Our target was the mini-circle protein from Actinomycetes. The site in question was a mostly helical surface with a short loop at one edge, mixing hydrophobic side chains with polar and charged ones.

Here is the target's sequence: MVRARIALIGLVRHLADVERIWFRQVMAGQDAPPHFWSTADRDAGFHGAVADPEIVAQAWRLWRAEIAFAEQVVADAPELDVIGRGSQRGQISLRWVLVHMVEEYARHNGHADLLRERIDSAVGE

And here is the 71-residue minibinder we started from: MERFSLPELSRRFYALLVKNGLGEEDAREITRIAESLSPEAFNSVYESLQEFPFKEGFLRVFRRFLKALRR

Folding the sequences together gives this model.
């Protein structure tokens, strides 16, 4: 259905921005403003989502680019407790960011807080 | 106080991954990684995957996270 497809595209756009913020800005310290999100409209990724083929293609392209960058950050890190190079959110470890990303993807199902607590408890160092 | 239904959860999780189009080898790997979680965490991931329309993204992020924990 068109409505379900629009919701998915909005989610892809939103998650592309979330990946970008945590991995480019926080972990890598890049000056990488979000593609859609702003302080004026934190839901801009969802609000701009329509069933236009060009917008659909852009959403997936941007998400894939951010995922590839994030995977490289993980591959290059010497350990999970490395602290991100960005400073706008304090001292944030890669471990924390990885847990947060699982929570972010699961957030729409209402399980994020419980999952985060159990993942932190299960993690060895 | 742990609640163990791991064999059934593992079978259901594996079946869900295959039902959503993952190859059996990938589904086995992801299931093995998920089995290392606490039962509550595994169940939460299973429930999230059931309702998450963006299966490619969630599975990729989940595998990234679990693979990183195993380093």
């Amino acid at each position: 259905m068109v409505r379900a497809r629009i919701a998915l595209i909005g989610l892809v756009r939103h998650l592309a921005d979330v990946e970008r913020i945590w991995f480019r800005q926080v972990m890598a310290g890049q000056d990488a403003p979000p593609h859609f999100w702003s302080t004026a409209d934190r839901d801009a990724g969802f609000h701009g989502a329509v069933a236009d083929p060009e917008i659909v293609a852009q959403a997936w392209r941007l998400w894939r680019a951010e995922i590839a960058f994030a995977e490289q950050v993980v591959a290059d890190a010497p350990e999970l407790d490395v602290i991100g190079r960005g400073s706008q959110r304090g001292q944030i470890s890669l471990r924390w960011v990885l847990v947060h990303m699982v929570e972010e993807y699961a957030r729409h199902n209402g399980h994020a807080d419980l999952l985060r607590e159990r993942i932190d408890s299960a993690v060895g160092e | 106080m742990e609640r163990f239904s791991l064999p059934e959860l593992s079978r259901r999780f594996y079946a869900l991954l295959v039902k959503n189009g993952l190859g059996e080898e990938d589904a086995r790997e992801i299931t093995r990684i998920a089995e290392s979680l606490s039962p509550e965490a595994f169940n939460s991931v299973y429930e999230s995957l059931q309702e998450f329309p963006f299966k490619e993204g969630f599975l990729r992020v989940f595998r990234r996270f679990l693979k990183a924990l195993r380093r």

Every structure and outcome you will meet was computed, and none was measured at the bench. Each variant was made from the best design up to that point, which I will call the working design. The swaps were always in the binder.

## Variant 1

We began with Val45Thr/Phe54Met/Arg71Tyr, in helix 3, helix 4 and the tail, respectively. The starting design had no reliable placement on the target, so the old residues had no assignable contacts. Predicted affinity diminished, and the starting design stayed. The variant could not be placed either, which left the loss unexplained.

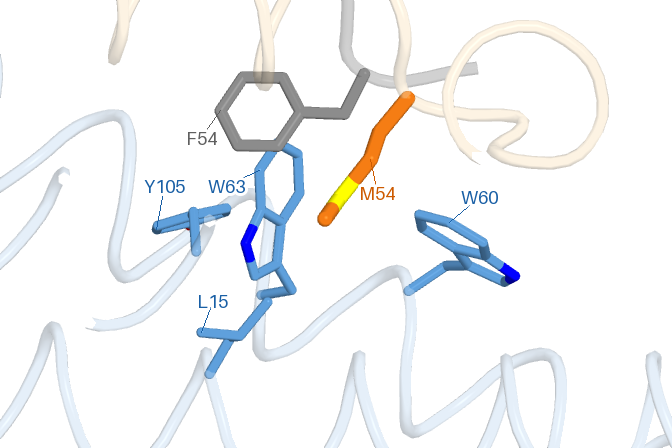
Phe54Met near target Leu15, Trp60, Trp63 and Tyr105, with the old binder laid onto the new pose, the old side chain in gray, the new in orange and target residues in blue. Throughout, dashed lines are the polar contacts of just the one model drawn; a bond that most other predictions lack is treated as absent in the text.

## Variant 2

Glu56Asp/Phe58Ile/Phe65Tyr changed helix 4, again with no earlier contacts to go on. Toward the target, it was by far the stronger predicted binder, and it became the working design.

Now there was a defined interface. Binder Ile58 rested against target Tyr105 and Ala106. Binder Tyr65 lay on target Leu80 and Leu98 and hydrogen-bonded to Arg95, while binder Asp56 made no lasting contact. Tyrosine plausibly suited a hydrophobic patch with a polar rim, but the swaps arrived together, so none can take sole credit.

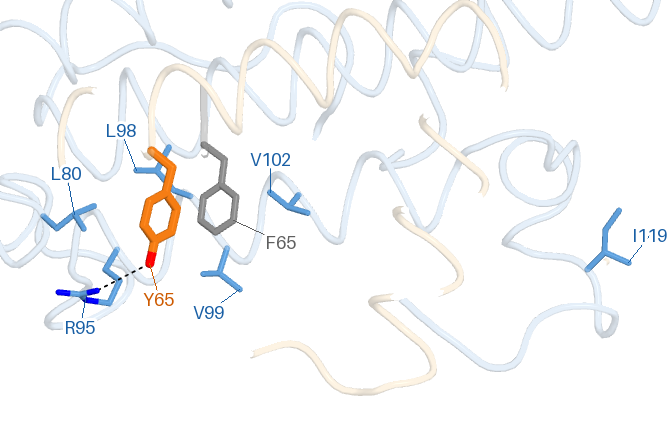
Phe65Tyr among target Leu80, Arg95, Leu98, Val99 and Val102.

## Variant 3

Next came Ser44Leu/Glu51Gln. In helix 3, Ser44 had grazed target Ala106, and in the following loop, Glu51 had no regular partner. With these swaps included, the binder was expected to outbind the working design, and both were carried forward.

Binder Leu44 still only grazed that alanine, but Gln51 contacted and hydrogen-bonded to target Asp113. Trading a negative charge for a neutral hydrogen-bond donor beside an aspartate was a likely benefit, though it was not tested alone.

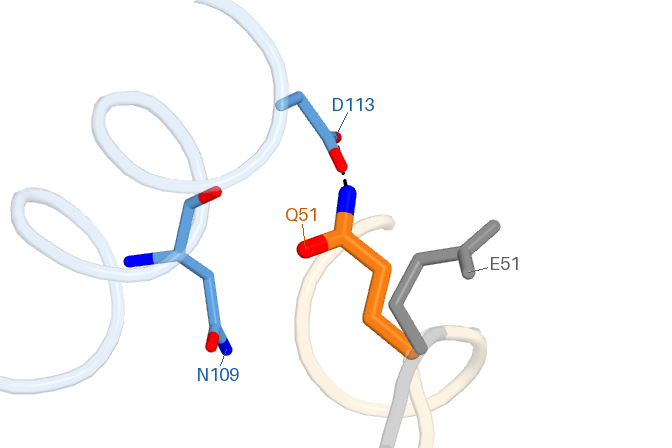
Glu51Gln beside target Asn109 and Asp113.

## Variant 4

In Lys19Arg/Ser48Gly, the helix 1 lysine had made no consistent contact, whereas the helix 3 serine had leaned on target Asn109 and hydrogen-bonded to it. With these swaps made, the binder was predicted to bind worse, and they were dropped.

Binder Arg19 found no partner, Gly48 only brushed target Asn109, and binder Leu44 settled onto target Ala106. The lost hydrogen bond may have mattered in this setting, although the swap at 19 could also have contributed.

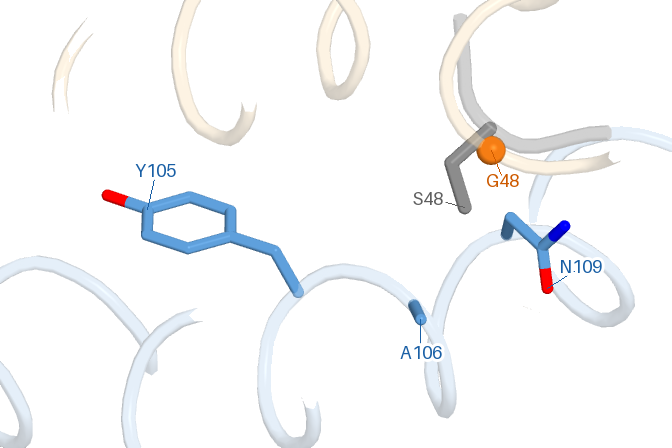
Ser48Gly facing target Tyr105, Ala106 and Asn109.

## Variant 5

Now consider Leu37Phe/Ser48Ala/Tyr65Phe. The loop leucine had skimmed target Val99, Val102 and Glu103, the serine had bonded to Asn109, and the tyrosine had engaged Leu80, Leu98 and Arg95. The computed outcome for engagement of the target was a loss.

Binder Phe37 lay against target Val99 and Val102. Binder Ala48 met target Ala106 and Asn109, with a backbone hydrogen bond to the latter. Binder Phe65 kept both leucines and added target Val99, but lacked the hydroxyl for Arg95. Perhaps the extra hydrophobic contact did not repay the lost side-chain hydrogen bonds.

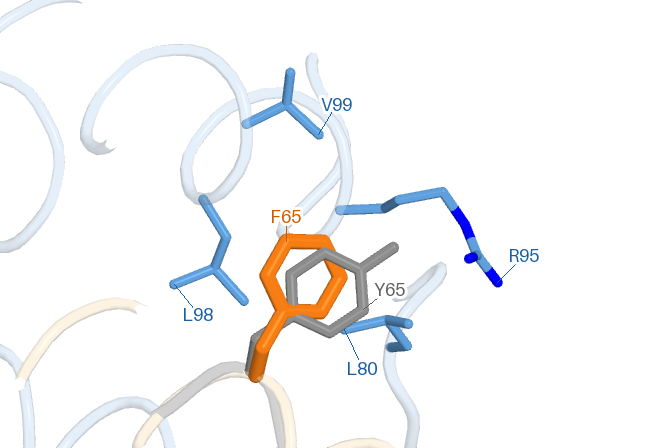
Tyr65Phe with target Leu80, Arg95, Leu98 and Val99.

## Variant 6

Leu22Val/Ser48Gly changed a loop leucine with no lasting target contact, along with the serine bonded to target Asn109. In the model, this variant seemed to bind less strongly than the working design.

Binder Val22 stayed out of contact, Gly48 hardly reached target Asn109, and binder Leu44 again moved onto target Ala106. The resemblance to variant 4 cast suspicion on glycine in this background, but each time it had a companion swap.

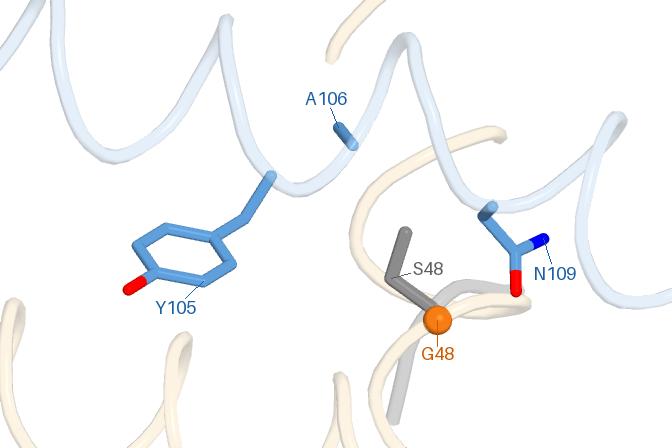
Ser48Gly alongside target Tyr105, Ala106 and Asn109.

## Variant 7

Leu37Ile/Asp56Asn/Tyr65Phe replaced the leucine skimming target Val99, Val102 and Glu103, an unpartnered aspartate, and the tyrosine bonded to target Arg95. Predicted affinity fell sharply versus the working design.

No dependable binding arrangement remained. Both variants carrying Tyr65Phe had now lost, which suggested some value in the hydroxyl without isolating it.

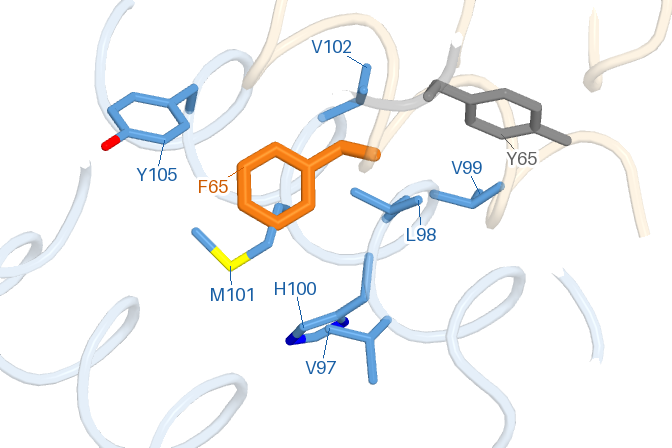
Tyr65Phe, with the variant laid onto the earlier design's pose, near target Leu98, Val99, Met101 and Val102.

## Variant 8

Ile58Leu/Phe62Val altered the hydrophobic face of helix 4, where both old residues had touched target Val102, and the isoleucine also Tyr105. This variant was much the weaker predicted binder.

It could not be placed with any certainty. Both swaps preserved hydrophobicity, so I would infer that shape or volume mattered at one or both positions.

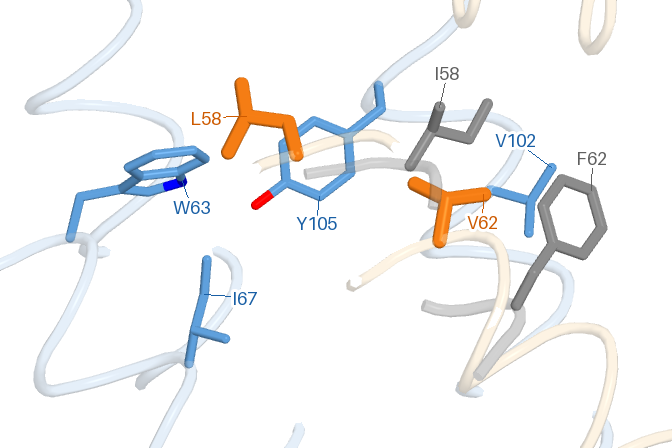
Ile58Leu/Phe62Val overlaid on the earlier design's pose, with target Trp63, Ile67, Val102 and Tyr105.

## Variant 9

Ser48Ala/Phe62Leu replaced the serine bonded to target Asn109 and the ring resting on target Val102. With this pair included, the binder was expected to underperform the working design by a wide margin.

Binder Ala48 touched the asparagine without a hydrogen bond, and Leu62 scarcely reached the valine. Binder Val61 and Arg64 lost target Leu98, and binder Tyr65 lost its bond to target Arg95, despite added contact with target Val99 and Ala106. The large ring at 62 may have helped to seat the whole helix.

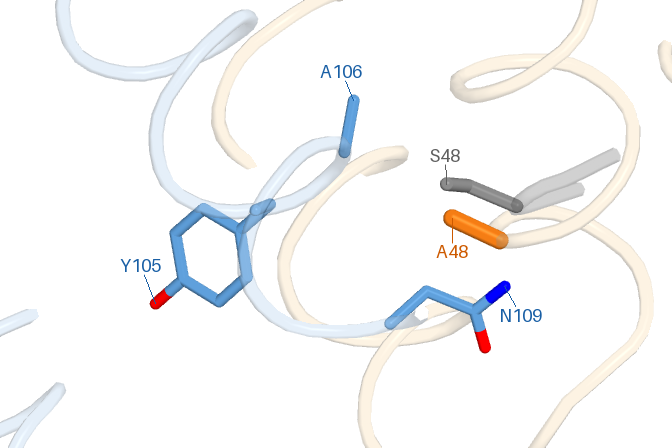
Ser48Ala next to target Tyr105, Ala106 and Asn109.

## Variant 10

With Tyr65Met/Arg71Trp, we moved toward the binder's tail. The tyrosine had engaged target Leu80, Leu98 and Arg95, while the arginine had lain on target Pro78 and hydrogen-bonded to the backbone of Ala77. Once these swaps were made, modelled binding was far worse.

The binder had no settled position. Removing both sets of polar interactions may have released this end of the interface.

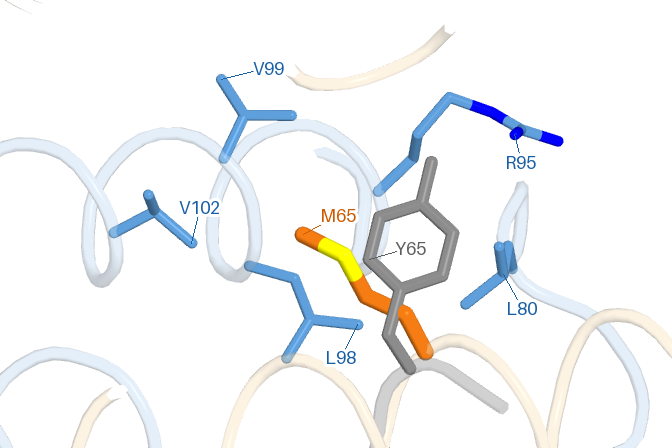
Tyr65Met amid target Leu80, Arg95, Leu98, Val99 and Val102.

## Variant 11

Then came Leu44Met/Phe54Tyr. The leucine had only grazed target Ala106, but the phenylalanine had nestled among target Leu8, Leu11, Leu15, Tyr105, His108 and Asn109. The predicted outcome for target engagement was a loss.

Binder Met44 reached target Ala106 and Arg107. Binder Tyr54 kept the target's leucines and Asn109, adding a backbone hydrogen bond to the latter, but lost Tyr105 and His108. The bond from binder Tyr65 to target Arg95 also disappeared. A hydroxyl may have fitted poorly in that leucine-rich pocket, though the methionine could share the blame.

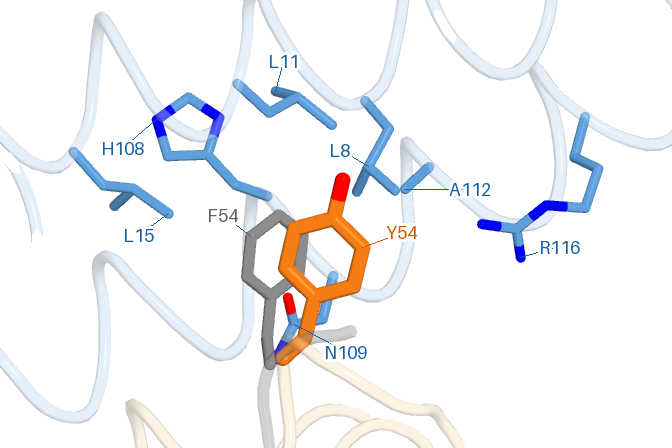
Phe54Tyr with target Leu8, Leu11, Leu15, His108 and Asn109.

## Variant 12

Gln51Glu/Ile58Phe/Val61Leu reversed two earlier swaps and enlarged a helix 4 valine. The glutamine had bonded to target Asp113, the isoleucine had touched Val102 and Tyr105, and the valine had sat among Leu98, Met101, Val102 and Tyr105. By prediction, the variant seemed to bind far less strongly than the working design.

No trustworthy complex emerged. Charge repulsion at binder position 51 and crowding at 58 and 61 were all plausible causes.

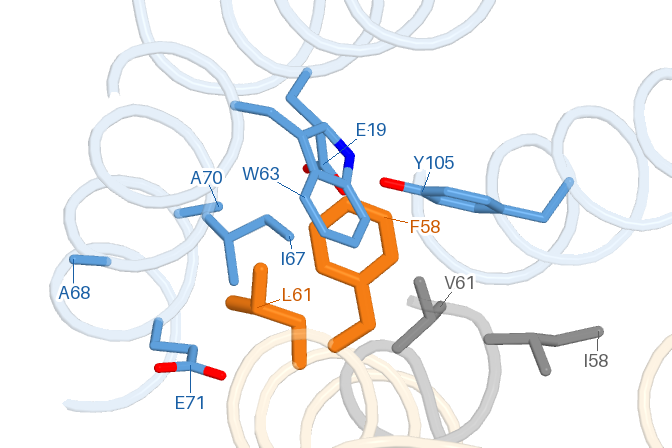
Ile58Phe/Val61Leu superimposed on the earlier design's pose, near target Glu19, Trp63, Ile67, Glu71 and Tyr105.

## Variant 13

In Val45Glu/Arg71Met, the valine had lightly touched target Val102 and Ala106, and the arginine had held the target loop at Ala77 and Pro78. Computed affinity dropped steeply versus the working design.

The binder's placement became uncertain. A charge beside nonpolar surface could have been costly, as could methionine's inability to replace the arginine's hydrogen bond.

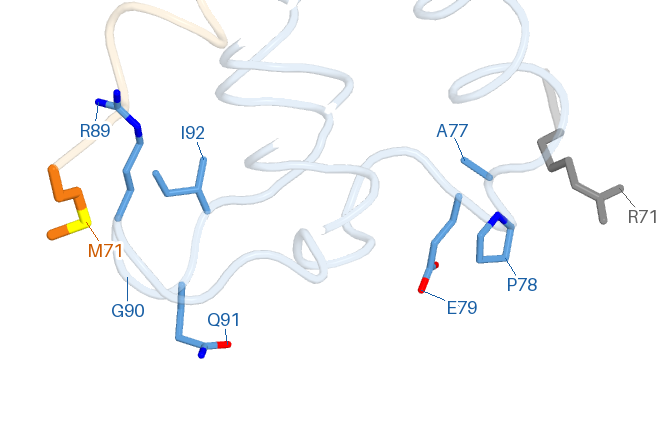
Arg71Met laid onto the earlier design's pose, by target Ala77, Pro78 and Glu79.

## Variant 14

Gln51Phe/Gly57Asp/Ala68Trp changed the glutamine bonded to target Asp113 and two small helix 4 residues. The glycine had brushed target Trp63 and Tyr105, and the alanine had rested on Leu80. Toward the target, this was by far the weaker predicted binder.

There was no reliable interface to inspect. Phenylalanine could not supply the glutamine's hydrogen bond, and the larger side chains at 57 and 68 may have lacked room.

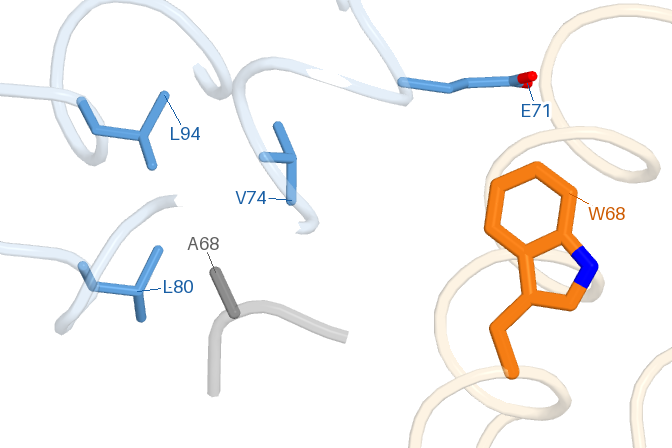
Ala68Trp overlaid on the earlier design's pose, with target Glu71, Val74, Leu80 and Leu94.

## Variant 15

Ala41Leu/Ser48Gly lay entirely in helix 3. The alanine had no regular target contact, and the serine was hydrogen-bonded to target Asn109. With these swaps included, the binder was expected to outbind the working design, and it took over that role.

Binder Leu41 now lay against target Glu103, binder Gly48 only skimmed target Asn109, and binder Arg64 left target Leu98. Since Ser48Gly had appeared in two losing variants, the leucine's longer reach was the likelier source of the gain. The serine's hydrogen bond was evidently dispensable here.

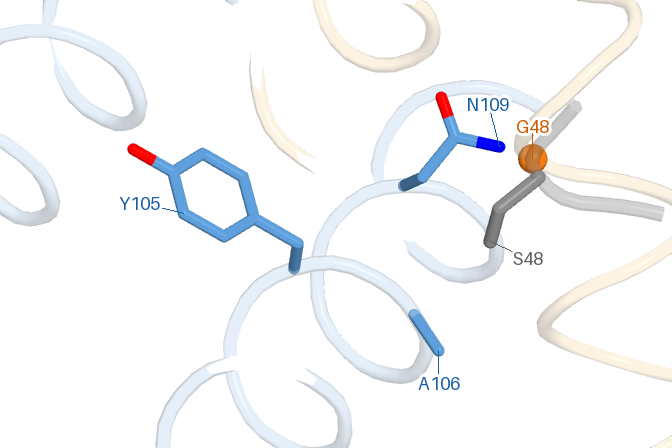
Ser48Gly opposite target Tyr105, Ala106 and Asn109.

## Variant 16

Glu40Arg/Leu41Phe changed an unpartnered helix 3 glutamate and the new leucine lying on target Glu103. With these swaps made, the binder was predicted to bind far worse.

It no longer had a clear position. A rigid ring may not have fitted where leucine did, or the neighboring charge reversal may have disturbed the binder.

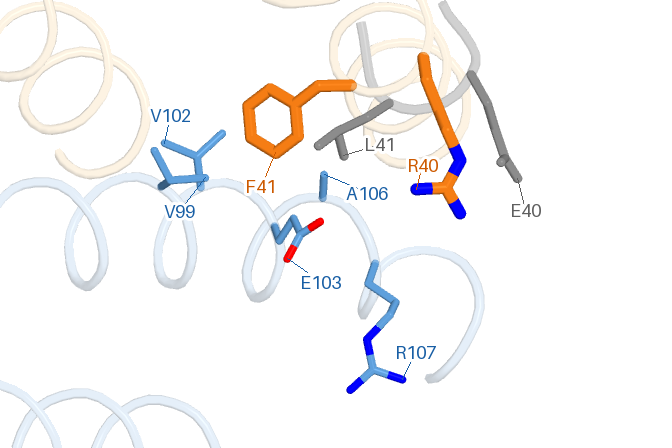
Glu40Arg/Leu41Phe near target Val99, Val102, Glu103, Ala106 and Arg107.

## Variant 17

In Phe42Gln/Glu47His/Arg60Glu, neither helix 3 residue had kept contact with the target, but the helix 4 arginine had leaned on target Ile67 and formed a salt bridge with Glu71. The modelled outcome for engagement was a large loss.

No convincing arrangement was found. Turning a salt bridge into a pair of like charges was an obvious suspect, although removing Phe42 might also have weakened the binder's own fold.

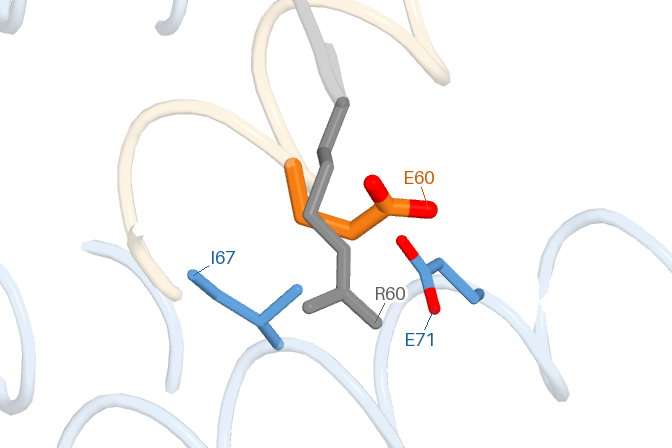
Arg60Glu superimposed on the earlier design's pose, beside target Ile67 and Glu71.

## Variant 18

Gly57Asp/Ala68Val revisited the glycine near target Trp63 and Tyr105 and the alanine on target Leu80. In the prediction, this variant seemed to bind much less strongly than the working design.

Its placement was unresolved, even with binder Gln51 intact. Helix 4 probably needed a small residue at one or both positions, but because Gly57Asp was also in variant 14, we cannot say which.

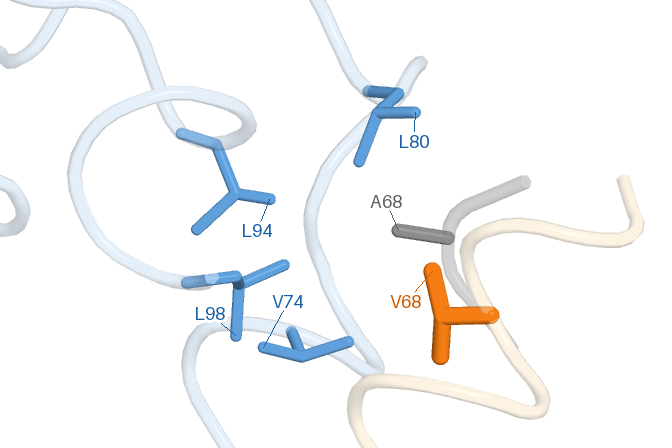
Ala68Val laid onto the earlier design's pose, among target Val74, Leu80, Leu94 and Leu98.

## Variant 19

Leu6Glu/Leu22Val/Glu47His changed helix 1, a loop and helix 3, at positions with no sustained target contact. Predicted affinity diminished greatly versus the working design.

The binder could not be reliably placed, and interface contacts did not explain why. An effect on its own fold was one possibility.

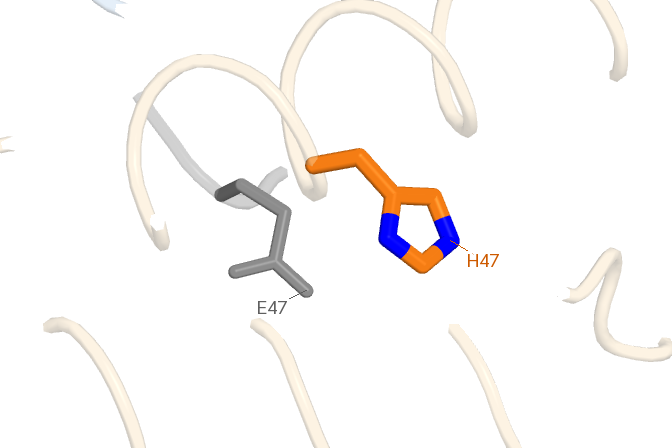
Glu47His, with no target residue near enough to be drawn.

## What this target wanted

The best design was variant 15, predicted to bind far better than the start. It carried Ala41Leu/Ser44Leu/Ser48Gly/Glu51Gln/Glu56Asp/Phe58Ile/Phe65Tyr.

Here is its sequence: MERFSLPELSRRFYALLVKNGLGEEDAREITRIAESLSPELFNLVYEGLQQFPFKDGILRVFRRYLKALRR

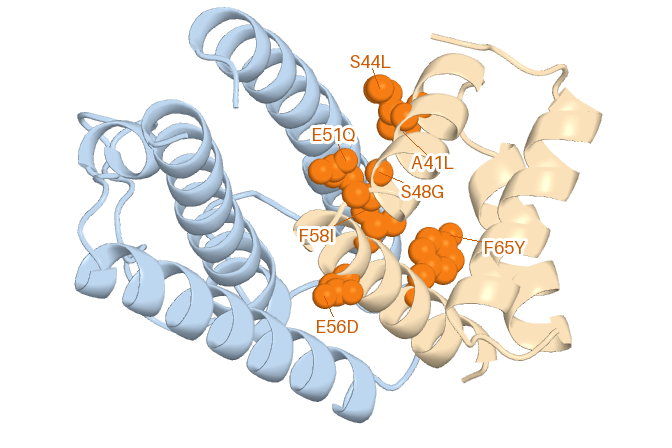
The whole final complex, with the target in pale blue, the binder in pale orange and the side chains that differ from the start as orange spheres.

So what did the predictions favor? Above all, they favored a closely fitted hydrophobic face on binder helix 4. That meant phenylalanine at 54 for the pocket around target Leu8, Leu11 and Leu15, compact isoleucine and valine at 58 and 61 against target Tyr105, and a full aromatic ring at 62 on target Val102. At 65, they favored tyrosine on target Leu80 and Leu98, although its bond to Arg95 was absent from the final complex.

Around that face, they favored positive side chains. Binder Arg60 and Arg64 formed salt bridges with target Glu71 and Glu19, respectively. Binder Lys67 lay on target Val74 and Ala75, and binder Arg71 ended up hydrogen-bonded to that alanine's backbone. They also favored neutral glutamine at 51 beside target Asp113, and leucine at 41 reaching target Glu103.

The predictions argued against acidic residues at binder positions 45, 51, 57 and 60, extra bulk at 58, 61 and 68, a ring at 41, and a smaller side chain at 62. Because every swap came with others, each of these preferences remained an inference about a predicted complex.